Client: The target is a MarR family protein from Actinomyces massiliensis: MTTAQFTAMAALANGERTQAEVAVAIAVDPRNIGATVKQLVAVGWVQTRRHPEDARARLLSLTPEGQAWWSALQPTLRTERERFFQALTPKELSTLEDLLGRLESFHAGGSTNARDVEELDI

The starting nanobody, numbered sequentially along its chain, is: QVQLVESGGGLVQAGGSLRLSCAASGYTSGIVQAGWFRQAPGKEREGVAAMNLRSGAALYADSVKGRFTISRDKGKNTVYLQMDSLKPEDTATYYCAALVRNDYGGYQFHWGQGTQVTVSS

Co-folded model of the target and the binder:
Amino acid sequence: MTTAQFTAMAALANGERTQAEVAVAIAVDPRNIGATVKQLVAVGWVQTRRHPEDARARLLSLTPEGQAWWSALQPTLRTERERFFQALTPKELSTLEDLLGRLESFHAGGSTNARDVEELDI
Amino acid sequence: QVQLVESGGGLVQAGGSLRLSCAASGYTSGIVQAGWFRQAPGKEREGVAAMNLRSGAALYADSVKGRFTISRDKGKNTVYLQMDSLKPEDTATYYCAALVRNDYGGYQFHWGQGTQVTVSS
Repeated sequence: MTTAQFTAMAALANGERTQAEVAVAIAVDPRNIGATVKQLVAVGWVQTRRHPEDARARLLSLTPEGQAWWSALQPTLRTERERFFQALTPKELSTLEDLLGRLESFHAGGSTNARDVEELDI
Repeated sequence: QVQLVESGGGLVQAGGSLRLSCAASGYTSGIVQAGWFRQAPGKEREGVAAMNLRSGAALYADSVKGRFTISRDKGKNTVYLQMDSLKPEDTATYYCAALVRNDYGGYQFHWGQGTQVTVSS
């Protein structure tokens, strides 16, 4: 995957964008983004559709296949998960799971407060 | 269930060539894309090459473009990585990966166990 292809997928990882927006986000001349997009469409990682309010604009998004490959190309997420669990002993991890389960059960008991708290910080 | 078995790794001198193979078995009709990743000690895993198995379209990392070629044998459910003009920087564990579409319309990755490629100077 070229740098341009990788960066284009990164720009689409959080949602649909116009082709012009992707070109700006990856600092590529809009005239050159077309080749990058064509290759990503050919491999089946990016899909296009017409902008509903501007027929001259194309909307780009990751396909389900592209999302799967993007996740596989992000070893940092796997490394962070492994490092996160490394911070705890097995006993501490078991305790955390129990504590989280107790909180989940308490809040699943029909309290709307659980949803408010869940939306504050993550 | 899909199982992936890599072969063809080993020790080779710089400038040499290797061909990695990835044989798929089990429920192979659901495999829609395949690729190769590598991880060197102390580095993050990186994508090397990927192929859409329907269209035959392929992508390559900048670092291997022009030297490595992904290909397939439709009759044998096997994907290859031809590695030419090998450099010491290519030393890594190489992993085969397959993207499998399940019966519910979802997608799941399957990984091989990896094969070591060592390029000596």

Consultant: All the structures and effects here are computed predictions of the interface, not measurements.

Client: What do Q33→H in CDR1 and Y107→P in CDR3 do?

Consultant: This candidate is predicted to bind far better and becomes the working design. Histidine keeps glutamine's hydrogen bonds to the target's V43 backbone and W69, but not to W45. Proline still lies against target P64 and E65, without tyrosine's hydrogen bond. Their rigid rings may suit these sites, though neither edit is tested alone.

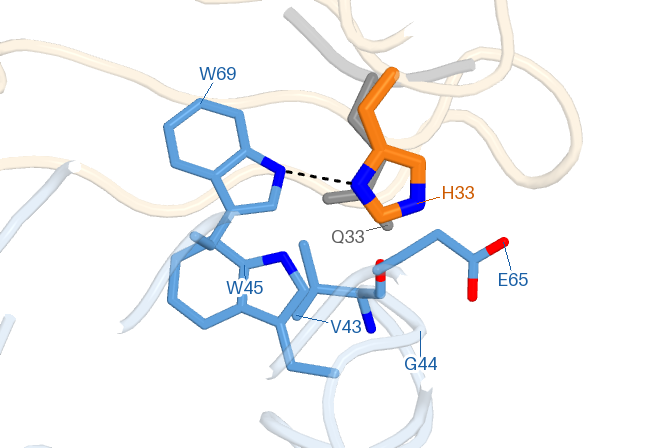
Q33→H beside target V43, W45, E65 and W69, with the old side chain gray, the new one orange and target residues blue. Only one of the repeated predictions is pictured each time, with dashes for its possible hydrogen bonds; the description keeps to bonds found in a majority of the models.

Client: What about H33→F and P107→M, with N52→T in CDR2?

Consultant: The modelled interface deteriorates sharply, leaving no reliable placement. Phenylalanine cannot make histidine's hydrogen bonds, and the shorter threonine may miss the target's V43 backbone, which N52 reaches. Flexible methionine could also contribute.

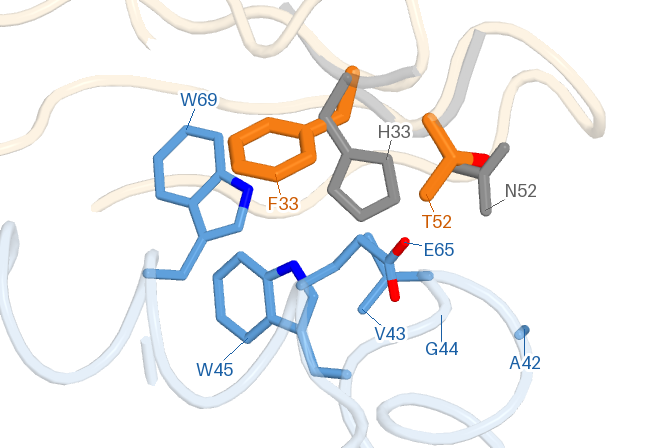
H33→F and N52→T, overlaid on the earlier pose, near target V43, W45 and W69.

Client: And S55→N in CDR2 with F109→I in CDR3?

Consultant: Predicted binding is about the same, so the working design stands. Asparagine preserves serine's hydrogen bond to the target's A42 backbone. Isoleucine loses target A68 but still meets W69 and A72, suggesting that an aromatic ring is dispensable here.

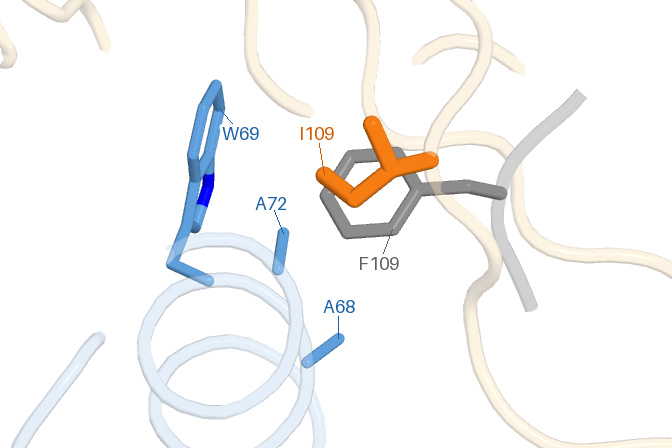
F109→I beside target A68, W69 and A72.

Client: How do V32→L in CDR1, N52→S and F109→Y fare?

Consultant: They are predicted to weaken binding greatly, and the binder's position becomes uncertain. Serine may be too short for N52's bond to target V43, while tyrosine brings a hydroxyl to the nonpolar patch around target W69. Leucine enlarges a residue that only grazed the target. Any could be responsible.

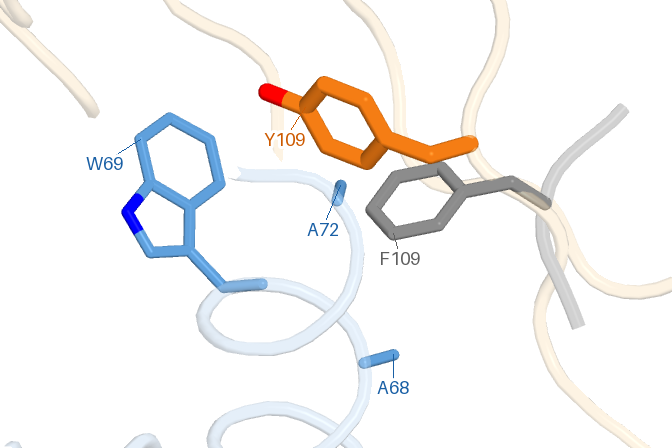
F109→Y with target A68, W69 and A72.

Client: Suppose we combine S55→L and A57→L in CDR2 with F109→W?

Consultant: That candidate is predicted to bind far worse, with no dependable arrangement. All the side chains grow, so crowding is plausible: the binder's small S55 and A57 sit against target A42, and F109 already rests on the helix carrying W69.

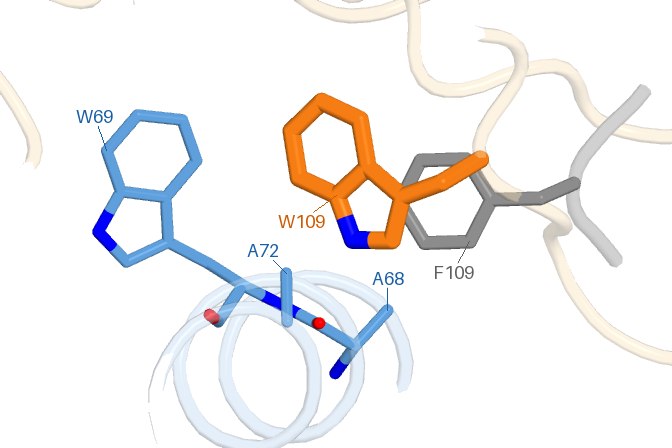
F109→W next to target A68, W69 and A72.

Client: What happens with A50→D in CDR2, plus Q108→K and F109→I in CDR3?

Consultant: The modelled interface improves, making this the working design. Aspartate keeps alanine's contact with target W69 but loses W45, isoleucine meets A68 and W69, and position 108 has no lasting contact before or after. The binder's Y60 gains a backbone hydrogen bond with target T2. Since F109→I appeared in a neutral candidate, the other edits may matter, but the contacts don't settle it.

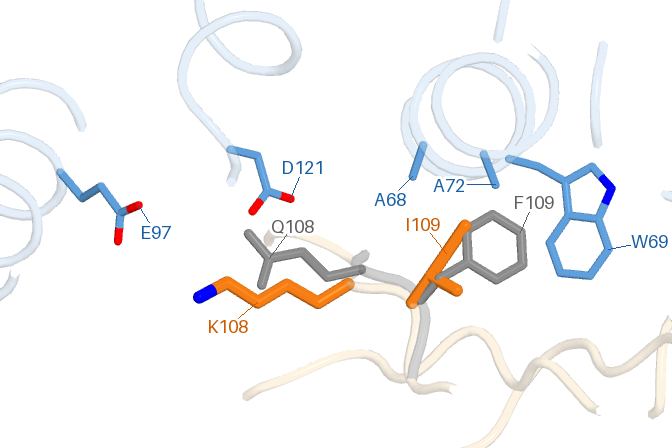
F109→I and Q108→K, with the old binder overlaid on the new pose, and target A68, W69, A72, E97 and D121.

Client: What if we apply H33→Q, S55→N and P107→Y?

Consultant: These are predicted to destabilize the complex substantially. Glutamine hydrogen-bonds to target W45 and asparagine to the A42 backbone, but tyrosine lacks proline's contact with P64, and the binder's R45 loses its bond to the target's A72 backbone. New hydrogen bonds evidently guarantee nothing.

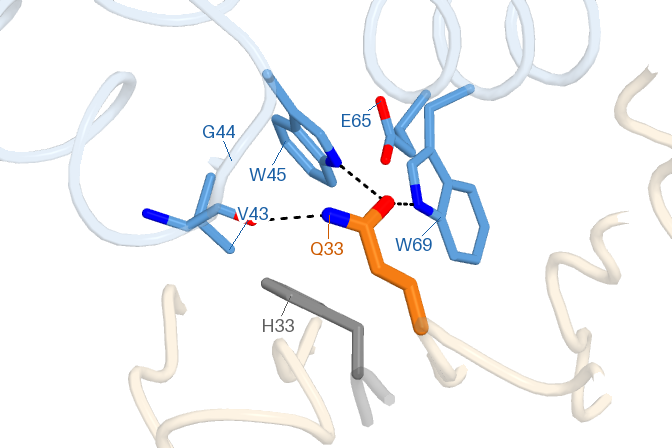
H33→Q among target V43, W45, E65 and W69.

Client: And just H33→Q with P107→Y?

Consultant: Predicted binding is again far worse, now without a trustworthy placement. The loss therefore doesn't require S55→N. Histidine against the target's tryptophans, proline against its P64, or both seem important.

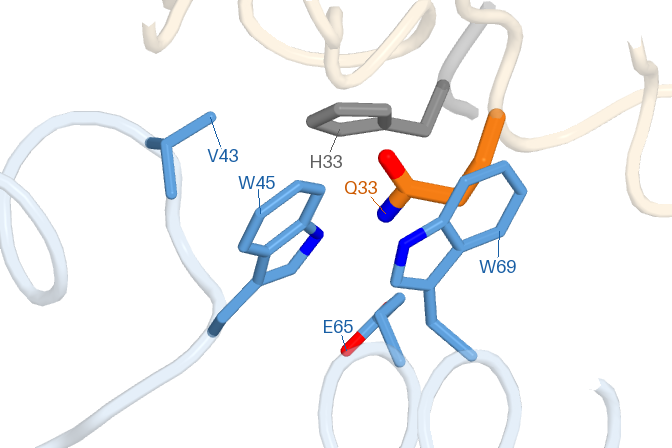
H33→Q near target V43, W45, E65 and W69.

Client: How about D50→A, with Y104→S and G106→N in CDR3?

Consultant: The candidate is predicted to bind more weakly. Position 50 trades contact with target W69 for W45. Neither CDR3 position touches the target consistently, before or after. This hints that aspartate helps, although replacing glycine could also alter the loop's shape.

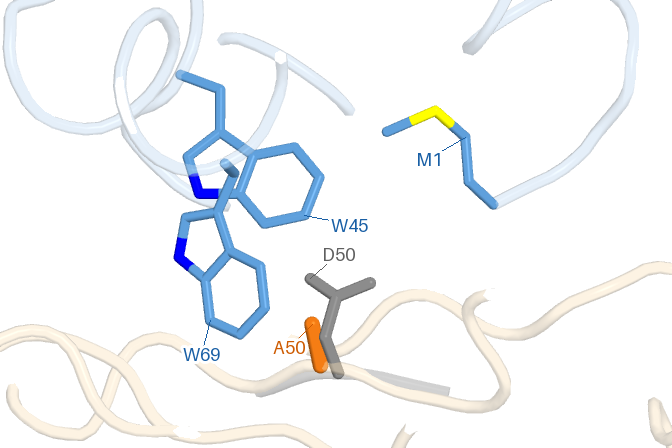
D50→A with target M1, W45 and W69.

Client: What does V32→T do alone?

Consultant: It is predicted to strengthen binding, and joins the working design. Like valine, threonine only brushes target E65, so the effect may be indirect. The binder's D50 now hydrogen-bonds to target W45 and H33 shifts from W69 toward E65, while the binder's R101 loses its salt bridge to E65. A similarly shaped but polar side chain may help its neighbors settle.

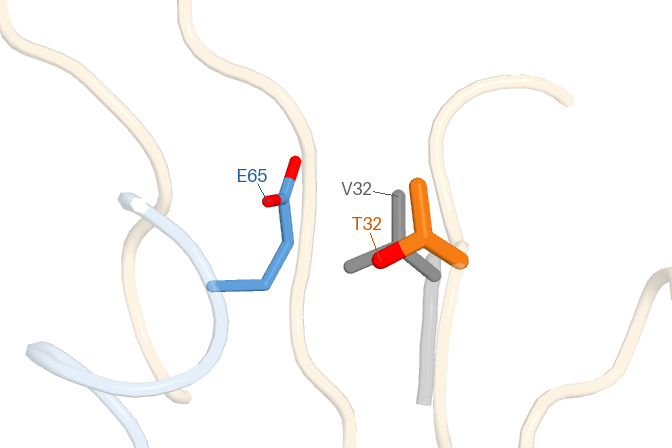
V32→T beside target E65.

Client: Where do A57→S and P107→A lead?

Consultant: The modelled interface deteriorates. Serine keeps the contacts with target A42 and V43 and adds a hydrogen bond to A42's backbone. Alanine, however, loses target P64, and the binder's Y60 loses its bond to T2. Removing proline's ring may cost more than the hydroxyl provides.

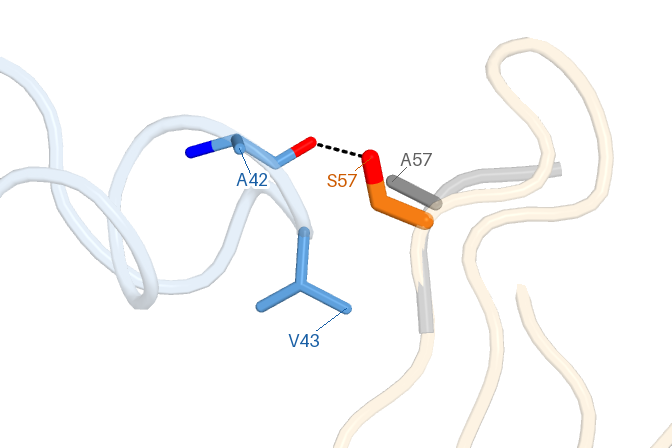
A57→S against target A42 and V43.

Client: What about T32→S, D50→I and P107→V?

Consultant: They are predicted to bind far more weakly. Isoleucine still touches target W45 and W69 but cannot accept aspartate's hydrogen bond from W45, one plausible cost. Serine remains peripheral, and valine retains proline's contacts while adding target A68. The binder's L59 also slips away from target Q5 and Q39.

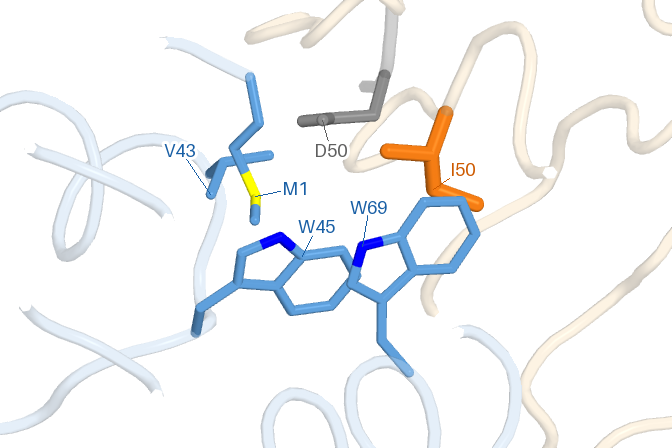
D50→I near target M1, V43, W45 and W69.

Client: And L59→Y by itself, in CDR2?

Consultant: This is predicted to destabilize the complex severely, leaving no convincing arrangement. Leucine nestles among target M1, Q5, Q39 and V43, where a longer, flat ring with a polar tip probably fits poorly.

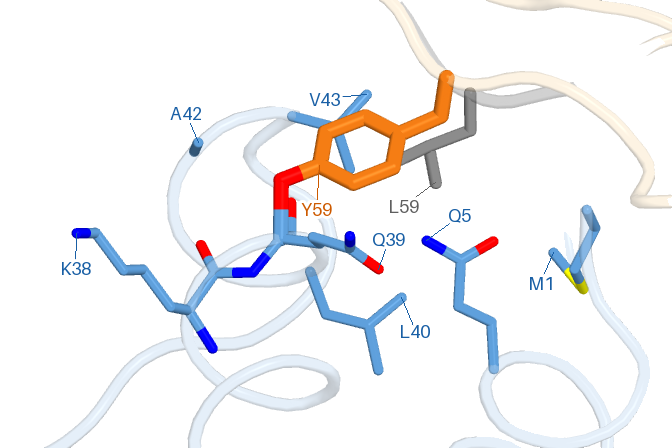
L59→Y among target M1, Q5, Q39 and V43.

Client: How do H33→M and A34→I in CDR1 fare with A97→L in CDR3?

Consultant: The modelled interface deteriorates greatly, and the binder finds no reliable position. Methionine cannot supply histidine's hydrogen bond to the target's V43 backbone. Both alanines lie near target W69, where larger side chains may not fit.

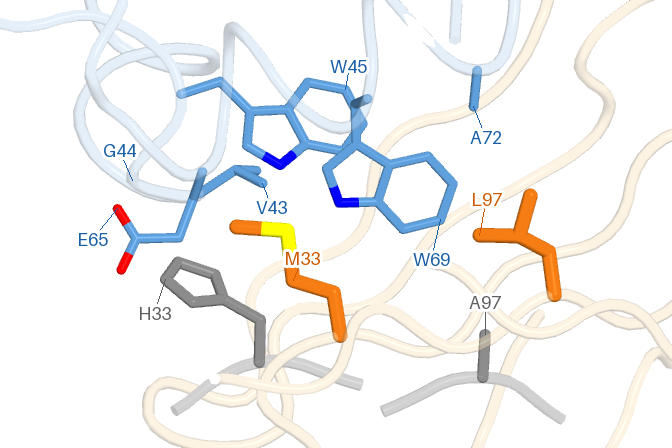
H33→M and A97→L around target V43, W45, E65 and W69.

Client: What about G35→L in CDR1, with D50→W and N52→D?

Consultant: This candidate is predicted to bind far worse. Leucine and tryptophan both press against target W45 and W69, but D50's hydrogen bond to W45 disappears. So does N52's bond to the V43 backbone, presumably because aspartate lacks the amide donor. The added bulk apparently fails to compensate.

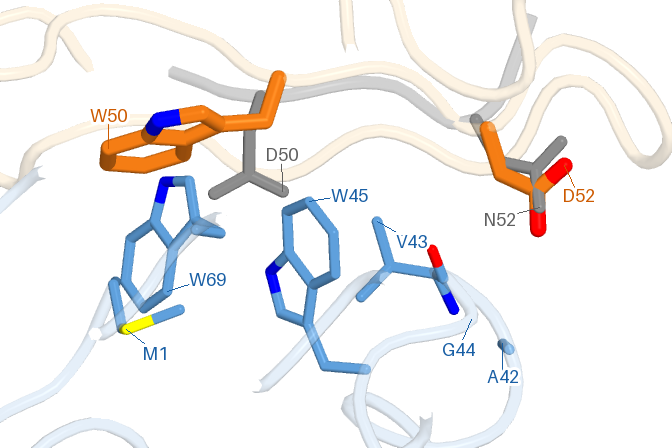
D50→W and N52→D beside target M1, V43, W45 and W69.

Client: Which design comes out best overall?

Consultant: The working design carrying V32→T, Q33→H, A50→D, Y107→P, Q108→K and F109→I is predicted to bind far better than the start. Its sequence is: QVQLVESGGGLVQAGGSLRLSCAASGYTSGITHAGWFRQAPGKEREGVADMNLRSGAALYADSVKGRFTISRDKGKNTVYLQMDSLKPEDTATYYCAALVRNDYGGPKIHWGQGTQVTVSS

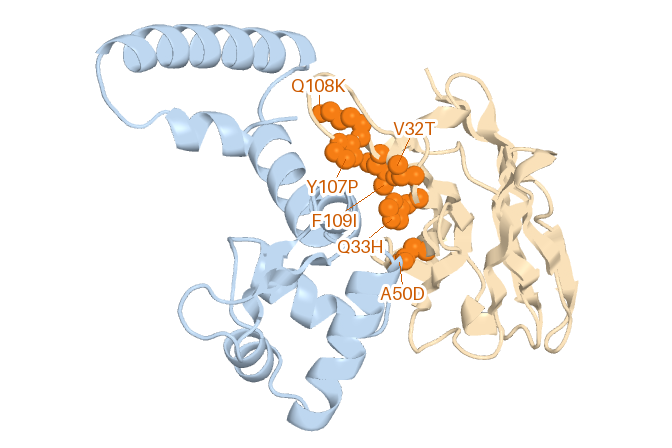
The whole final complex, target pale blue and binder pale orange, with side chains that differ from the start as orange spheres.

Client: So what does this target want from a binder?

Consultant: The predictions favor compact nonpolar contacts with precisely placed hydrogen bonds. The binder's F37, A97, L99 and I109 cover target W69. Binder H33 and N52 donate to the target's V43 backbone, and D50 accepts from W45. Leucine suits binder position 59, near the target's N-terminus, which Y60 and D62 also hold. Proline at 107, against target P64 and E65, and threonine at 32 are favored too.

The models argue against tyrosine at 59 and, less certainly because those edits came in groups, against enlarging the small residues at 34, 35, 57 and 97, putting larger aromatics at 109, or replacing H33, D50, N52 or P107.